A tryptophan closes the chain of this target, a transcription initiation factor IIB family protein, possibly represented here by a single domain. Its indole ring ends a proline-rich tail, which forms the site together with a short loop and neighbouring helices. The binder is a nanobody (VHH), numbered sequentially along its chain rather than by an antibody scheme.

Target sequence: MYSARDQVENEEWLAELDRASSRLDVSRQVVSRAGDLFLTHLPDEERSKRAVLAASLYVATLTESERRSQGDVAEAMEVSRLTIQQRWKEILDSTGLEPPSW

Starting nanobody: QVQLQESGGGLVQPGGSLRLSCIASGRTSSIDPMGWFRQVPGKERTFVSGIEWDDDDTYYVNSVKGRFTISRDRAKNTVYLQMNSLKPEDTAVYYCAAYDVLNKPYYWGQGTQVTVSS

Structure prediction before any mutation:
């Protein structure tokens, strides 16, 4: 759960999400879901927010049936693919969906 | 729905090789990763190897590392398991598996028997 203050304090990251989502040509449903996941999983440190946002965007493409590869999301978010690989299963698990067992 | 069809099993001598294939058909756009499990009678299915469909990451159980290689042909919707240096303990029914986060966690094939015996 996140607050209106979380949204205001992270509006620049939500704007970055909009830009990355345009580069990926994903729907507003994906953008809305990714924002919710990001704000729900805000890390302690500001420097980690790009990584969490990228992983959140990737998971949102899965949950909203608009799959994009980790490589494409990483390019759009200007992170390494490893950055997404290290975080995406934890975020998916929080949605009530079960990640692959391996 | 997704259907998985395995092939390539058989009888081989220790030290030999086999190549398993798994062709996916149906609504395959949401499946990732795919891989192989194996089952010995009376025991649970256990993970052997997996590959991410959209990315090239591969995974192996320790007992097969260096001997088995998983690969894919995206154009044919096919995943392969190249099995080298086969040992009697590799004898099992091998099942192709596909993960689908939205519809069903795993789709399974019917299995293909691999028997390693002199």
């Amino acid at each position: 759960m996140y607050s209106a203050r979380d949204q205001v304090e992270n509006e620049e990251w939500l704007a970055e999400l909009d830009r990355a989502s345009s580069r990926l040509d994903v729907s507003r449903q994906v953008v809305s879901r990714a924002g919710d996941l990001f704000l729900t999983h805000l890390p302690d440190e500001e420097r980690s927010k790009r990584a969490v946002l990228a992983a959140s965007l990737y998971v949102a493409t899965l949950t909203e049936s608009e799959r994009r590869s980790q490589g494409d999301v990483a390019e759009a978010m200007e992170v390494s693919r490893l950055t997404i690989q290290q975080r995406w299963k934890e975020i998916l698990d929080s949605t009530g969906l079960e990640p692959p067992s391996w | 729905q997704v259907q998985l069809q395995e092939s390539g099993g058989g009888l081989v001598q220790p030290g030999g090789s086999l190549r398993l294939s798994c062709i996916a058909s149906g609504r395959t756009s949401s499946i990732d990763p795919m891989g192989w499990f194996r089952q010995v009678p009376g025991k649970e299915r256990t993970f052997v190897s997996g590959i991410e469909w959209d990315d090239d990451d591969t995974y192996y159980v320790n007992s097969v590392k260096g001997r088995f290689t998983i690969s894919r042909d995206r154009a044919k919707n096919t995943v392969y398991l190249q099995m080298n240096s086969l040992k009697p303990e590799d004898t099992a029914v091998y099942y192709c598996a596909a993960y689908d986060v939205l519809n069903k966690p795993y789709y399974w094939g019917q299995g293909t028997q691999v028997t390693v015996s002199s």

All structures and outcomes here are model predictions, and experiments might show something different. Each candidate is compared with the parent sequence, the best design up to that point. The first parent is the starting nanobody, which the model cannot place on the target with confidence.

The first candidate carries S30E+Y99F, which is predicted to hurt binding. The edits put a negative charge in CDR1 and take a hydroxyl group out of CDR3. Neither parent nor candidate has a reliable pose, so contacts cannot explain the decline, and both edits are dropped.

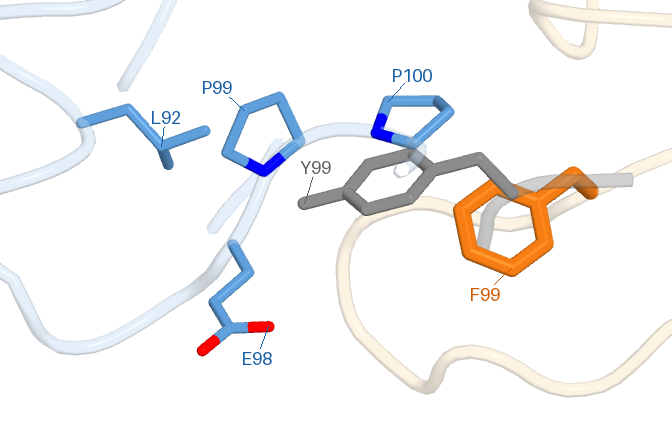
Y99F beside target Leu92, Glu98, Pro99 and Pro100, with the old side chain gray, the new one orange and the target's residues blue. The close-ups each come from a single predicted structure, whose polar contacts are dashed; the discussion ignores those that don't recur across predictions.

For the S30G+K104G variant, the computed verdict is beneficial. A defined pose emerges, in which the binder's Gly30 in CDR1 makes a backbone hydrogen bond to target Arg67, while its Gly104 in CDR3 has no lasting contact. Glycine may let the loops settle, and removing a lysine may ease the approach to a site with several basic residues, but the two effects cannot be separated. This becomes the parent sequence.

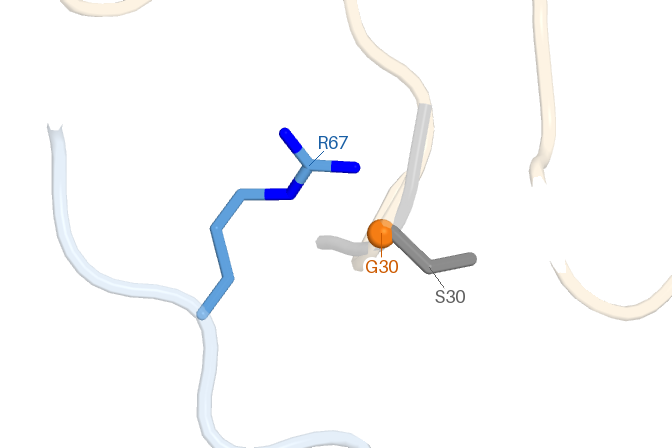
S30G and target Arg67.

The predicted binding call for D57S+L102V is a loss. In the parent, Asp57 of CDR2 forms a salt bridge with target Arg81 and a hydrogen bond to target Gln85, and Leu102 of CDR3 rests against target Thr63. Serine lacks the charge and valine has less reach, either of which could explain why the pose becomes uncertain. The parent stays.

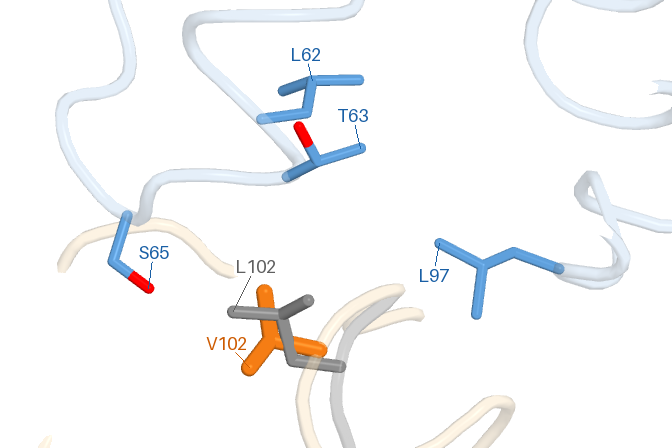
L102V with target Leu62, Thr63, Ser65 and Leu97.

After E52P+D55E+L102Q, the modelled interface is plausibly as stable as before. In CDR2, proline gives up the salt bridge from binder Glu52 to target Arg81, but the new Glu55 forms one, keeping a hydrogen bond to the backbone of target Gly71 while losing contact with Gln70. Binder Gln102 trades packing on target Thr63 for hydrogen bonds to the backbone of Leu62 and Thr63, and binder Asp57 loses its bond to target Gln85. Gains and losses seem to cancel, and the edits are not kept.

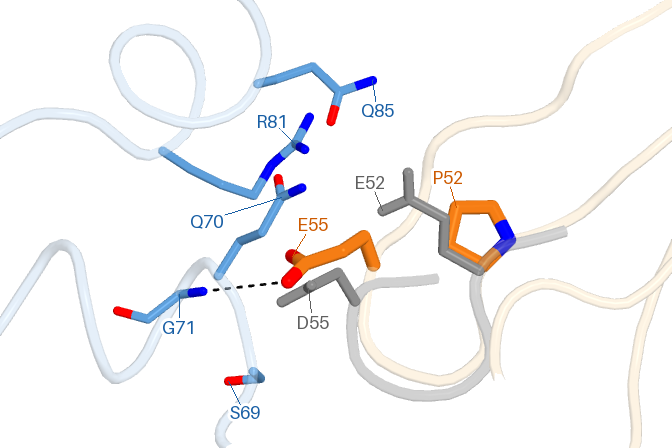
D55E and E52P near target Ser69, Gln70, Gly71, Arg81 and Gln85.

Given Y99A+L102I+P105L, the model expects binding that is greatly diminished. All three edits fall in CDR3. The parent's Tyr99 hydrogen-bonds to the backbone of target Glu98 and lies against Glu98, Pro99 and Pro100, while its Leu102 and Pro105 touch target Thr63 and Glu98, respectively. The candidate has no dependable pose and is set aside. Losing the aromatic ring is a likely cause, though it is not tested alone here.

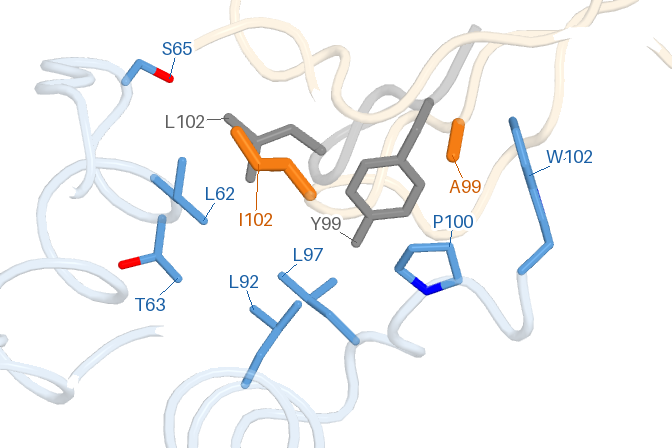
Y99A and L102I with target Leu62, Thr63, Leu92, Leu97, Pro100 and Trp102.

Next comes P33A+D55G+V101I, which is predicted to help binding. Val101 of CDR3 touched target Leu62, Leu92 and Leu97; the larger isoleucine meets Trp88, Leu92, Leu97 and Pro99, and may fill this hydrophobic patch better. Ala33 of CDR1 keeps proline's packing on target Pro100 and Trp102, although framework Phe37 loses touch with that indole.

CDR2 changes partners as well. Gly55 gives up the aspartate's hydrogen bonds to the backbone of target Gln70 and Gly71, and binder Glu52 and Asp57 lose their salt bridges to target Arg81. Instead, Glu52 engages target Gln85 and Lys89, and binder Asp54 bonds to target Tyr58. The credit belongs to the three edits as a group, and all enter the parent sequence.

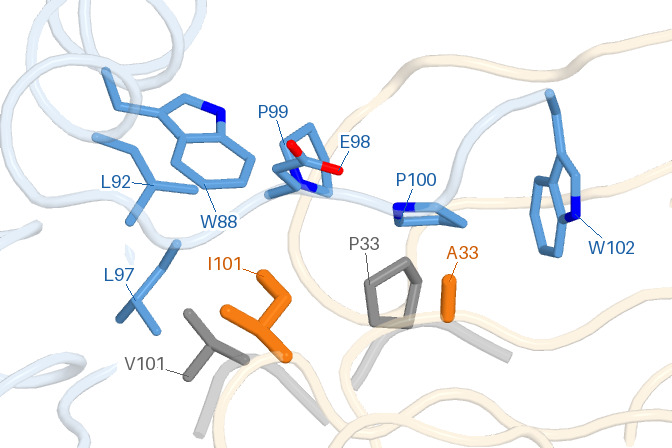
V101I and P33A with target Trp88, Leu92, Leu97, Pro99, Pro100 and Trp102.

The G35L variant receives a computed verdict of strongly detrimental. The binder's Gly35, at the end of CDR1, only grazes target Trp102, and with leucine there the model finds no convincing pose. The absence of a side chain probably leaves room for the indole or for the binder's own packing. Glycine stays.

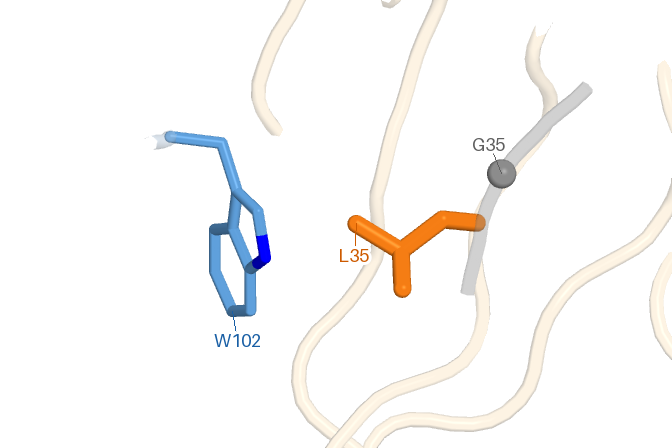
G35L beside target Trp102.

For G55P+D56R, the predicted call is a large loss. Binder Pro55 packs against target Gln70, Arg81 and Gln85, which glycine hardly reached, but Arg56 loses the aspartate's salt bridge to target Arg81 and finds no other partner. Despite a few new contacts elsewhere, binder Asp57 parts from target Lys89 and binder Ile101 from target Pro99. Charge repulsion or a stiffened CDR2 could be responsible, and neither edit is retained.

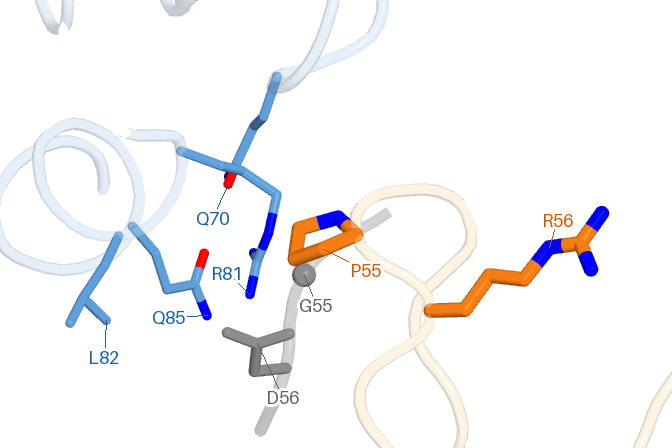
G55P and D56R with target Gln70, Arg81, Leu82 and Gln85.

With G35D+Y99S, the modelled interface is plausibly much less stable. Aspartate brings bulk and charge to a binder position near target Trp102, and serine is too small to reproduce the packing of binder Tyr99 on target Pro99 and Pro100. No reliable pose remains to show which matters more, and the parent is unchanged.

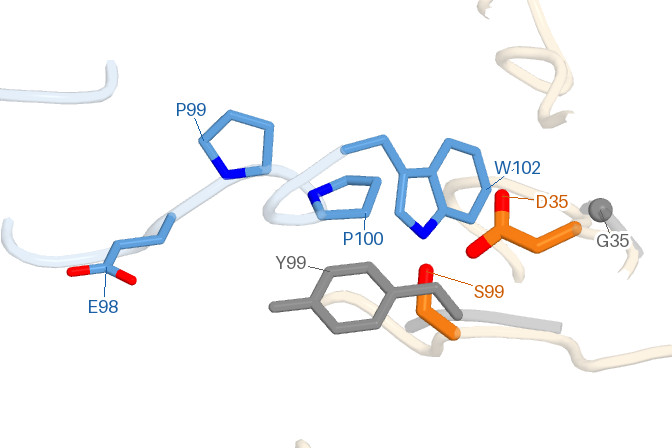
Y99S and G35D laid onto the earlier design's pose, with target Glu98, Pro99, Pro100 and Trp102.

Given D100A, the model expects sharply diminished binding. Asp100 of CDR3 forms a salt bridge with target Arg67, whereas alanine makes no sustained contact. The effect spreads to CDR2, where Asp56 and Asp57 lose their bridges to target Arg81 and Lys89, with only a backbone bond to Arg81 and packing on Gln85 in return. This single edit suggests that the charge pair helps position the whole binder, and the aspartate is kept.

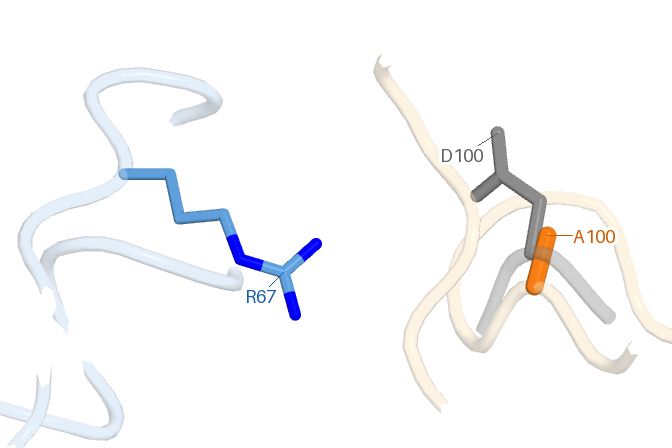
D100A and target Arg67.

The candidate S29R+I101Y is predicted to hurt binding severely. Binder Arg29 in CDR1 is as marginal a neighbour of target Arg67 as serine was, but brings a like charge near it. Binder Tyr101 keeps the isoleucine's partners on the target and adds Pro100, and binder Asp54 gains a backbone bond to target Gln70. These contacts do not explain the decline, though repulsion or an awkward fit of the ring might. The candidate is discarded.

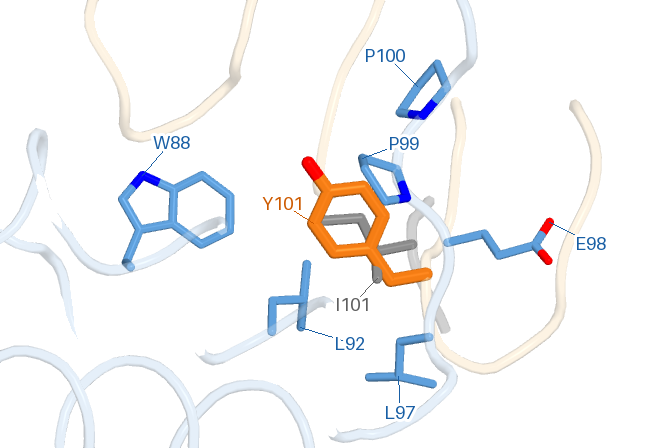
I101Y among target Trp88, Leu92, Leu97, Glu98, Pro99 and Pro100.

On the D56Y variant, the computed verdict is detrimental. The binder's salt bridge from this position to target Arg81 gives way to ring packing, and binder Asp57 switches from target Lys89 to Arg81. New hydrogen bonds reach target Gln85 and Ser101, but binder Asp54 loses target Tyr58 and binder Asp100 loses target Arg67. The bulky ring appears to disturb pairings well beyond its own position, and it is not adopted.

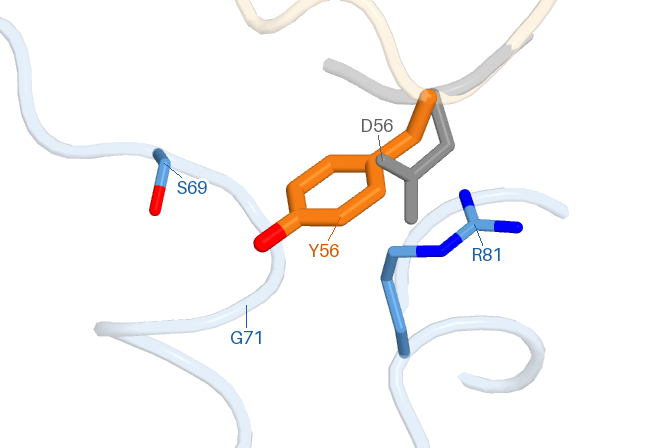
D56Y with target Ser69, Gly71 and Arg81, the old binder laid onto the new pose.

The predicted call for Y99A on its own is a large loss. Alanine removes the side chain that lies on target Pro99 and Pro100, and the pose is no longer trustworthy, leaving no assurance of the bond to the backbone of target Glu98. Aromatic rings pack well against proline, which probably makes tyrosine a good match for this tail. The binder keeps Tyr99.

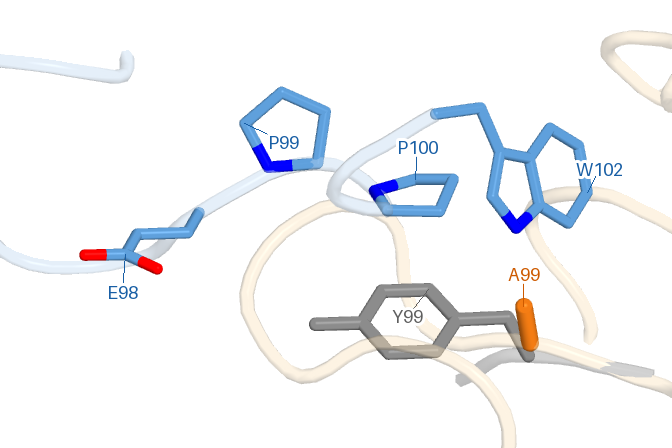
Y99A laid onto the earlier design's pose, with target Glu98, Pro99, Pro100 and Trp102.

After D54M+Y99L+I101Y, the modelled interface is plausibly far less stable. The parent's Asp54 hydrogen-bonds to target Tyr58 and the backbone of Gln70 and packs against Ser69 and Gln70, a polar setting ill suited to methionine. The other two edits alter the CDR3 side chains facing the target's prolines and hydrophobic patch. With no credible pose, the blame cannot be divided, and all three are dropped.

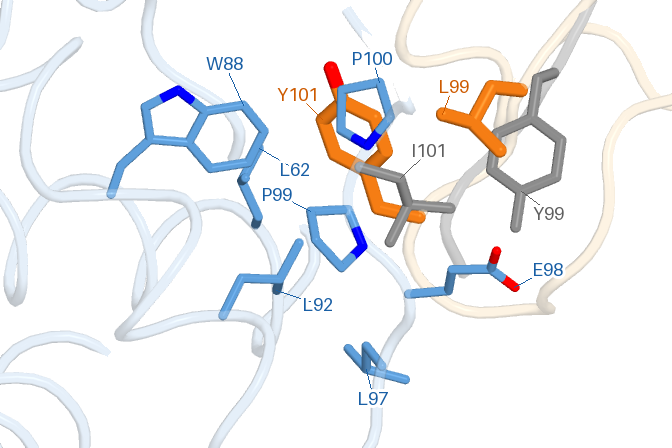
I101Y and Y99L with target Leu62, Trp88, Leu92, Leu97, Pro99 and Pro100.

Given D32S+D57E+Y99F, the model expects binding that is much diminished, and it cannot settle on a pose. Serine removes the charge with which Asp32 of CDR1 pairs with target Arg67. Glutamate lengthens the binder's partner for target Lys89, and phenylalanine keeps the ring at binder position 99 but lacks the hydroxyl that may bond to the backbone of target Glu98. Any of these could contribute, and the parent stands.

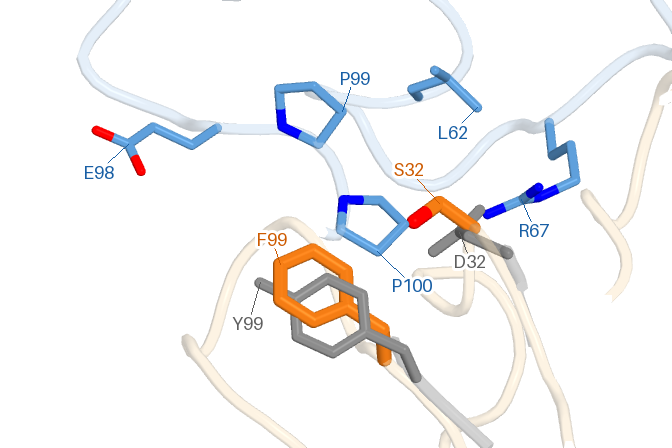
Y99F and D32S with target Leu62, Arg67, Glu98, Pro99 and Pro100.

Another candidate, D56G+P105K, is predicted to help binding. Binder Gly56 gives up the salt bridge to target Arg81, and binder Asp57 loses its bridge to target Lys89. Binder position 105 holds no steady contact as either proline or lysine. Meanwhile, binder Ile101 reaches target Leu62 and binder Tyr106 bonds to the backbone of target Ser101. The contacts explain the gain only in part, but freer loops may seat CDR3 better, and glycine avoids the bulk of arginine or tyrosine at position 56. Both edits join the parent sequence.

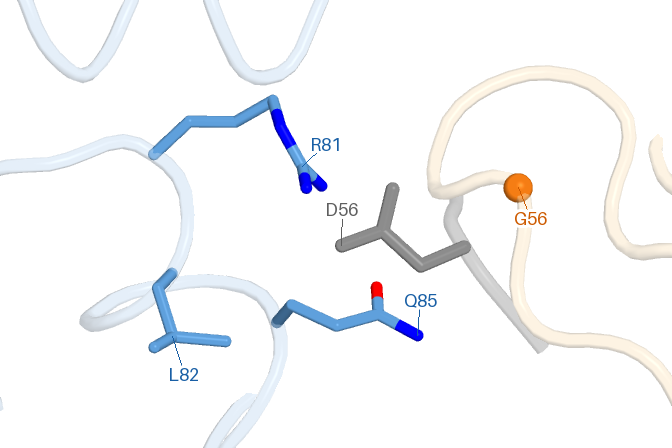
D56G with target Arg81, Leu82 and Gln85.

For the G30I variant, the computed verdict is beneficial. The binder's Gly30, by now only brushing target Arg67, becomes an isoleucine whose backbone hydrogen-bonds to that residue, while binder Tyr106 loses its bond to target Ser101. Because the new contact uses the main chain, the branched side chain probably acts by steadying CDR1 in a suitable shape. The edit is carried forward.

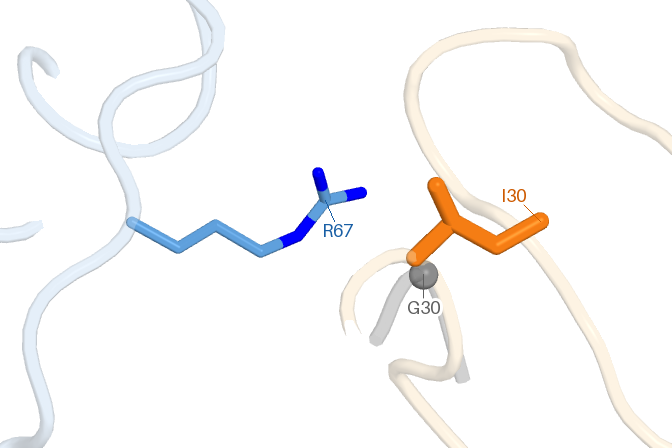
G30I and target Arg67.

The predicted binding call for S29Y+I30A+Y59D is a large loss. Binder Tyr29, like serine, scarcely reaches target Arg67, and Ala30 loses the backbone bond to it. In CDR2, Tyr59 had hydrogen-bonded to target Lys89 and packed on target Trp102; aspartate does neither, although its charge might seem to suit the lysine. Binder Phe37 and Tyr106 now pack on the indole, and Tyr106 trades its hydrogen bond to Trp102 for one to target Ser101. These gains apparently fail to compensate, and the parent is retained.

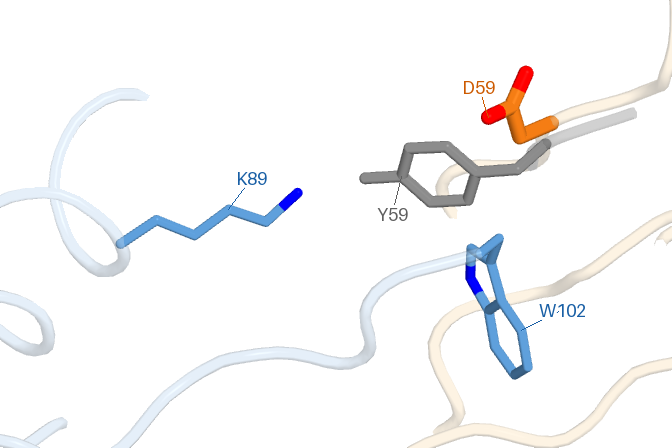
Y59D with target Lys89 and Trp102.

The best design overall is therefore the G30I candidate, which differs from the start by S30I+P33A+D55G+D56G+V101I+K104G+P105K. It is predicted to bind far better than the starting nanobody and has a confidently modelled interface, in which binder Asp57 again pairs with target Lys89.

Final nanobody: QVQLQESGGGLVQPGGSLRLSCIASGRTSIIDAMGWFRQVPGKERTFVSGIEWDGGDTYYVNSVKGRFTISRDRAKNTVYLQMNSLKPEDTAVYYCAAYDILNGKYYWGQGTQVTVSS

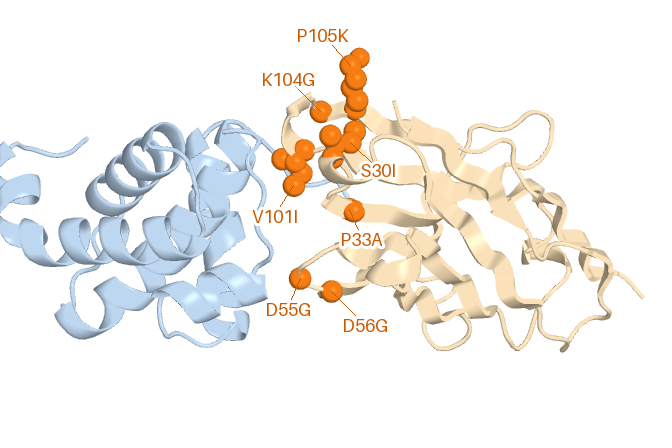
The whole final complex, with the target pale blue, the binder pale orange and the side chains that differ from the start as orange spheres.

Against this target, the predictions favor aromatic and small side chains around the proline-rich tail. The binder's Tyr99 lies on target Pro99 and Pro100 and bonds to the backbone of Glu98, while binder Ala33, framework Phe47, Tyr59 and Tyr106 surround target Trp102, with Gly35 left small. Aliphatic side chains serve the adjoining surface, with binder Ile101 on target Leu62, Trp88, Leu92, Leu97 and Pro99, and binder Leu102 on target Thr63 and Ser65.

They also favor precisely placed acids. Target Arg67 pairs with binder Asp32 and Asp100 and bonds to the backbone of binder Ile30. Target Gln85 and Lys89 engage binder Glu52 and Asp57, and target Tyr58 and Gln70 engage binder Asp54. A salt bridge to target Arg81 appears dispensable, since the best design has glycines at binder positions 55 and 56.

The clearest things to avoid, each shown by a single edit, are stripping the ring from binder Tyr99, removing the charge of Asp100, and adding bulk at binder positions 35 or 56. Tyrosine at binder position 101, arginine near the target's arginines and the loss of binder Tyr59 also look unfavorable in the predictions, although they appear only in combination with other edits.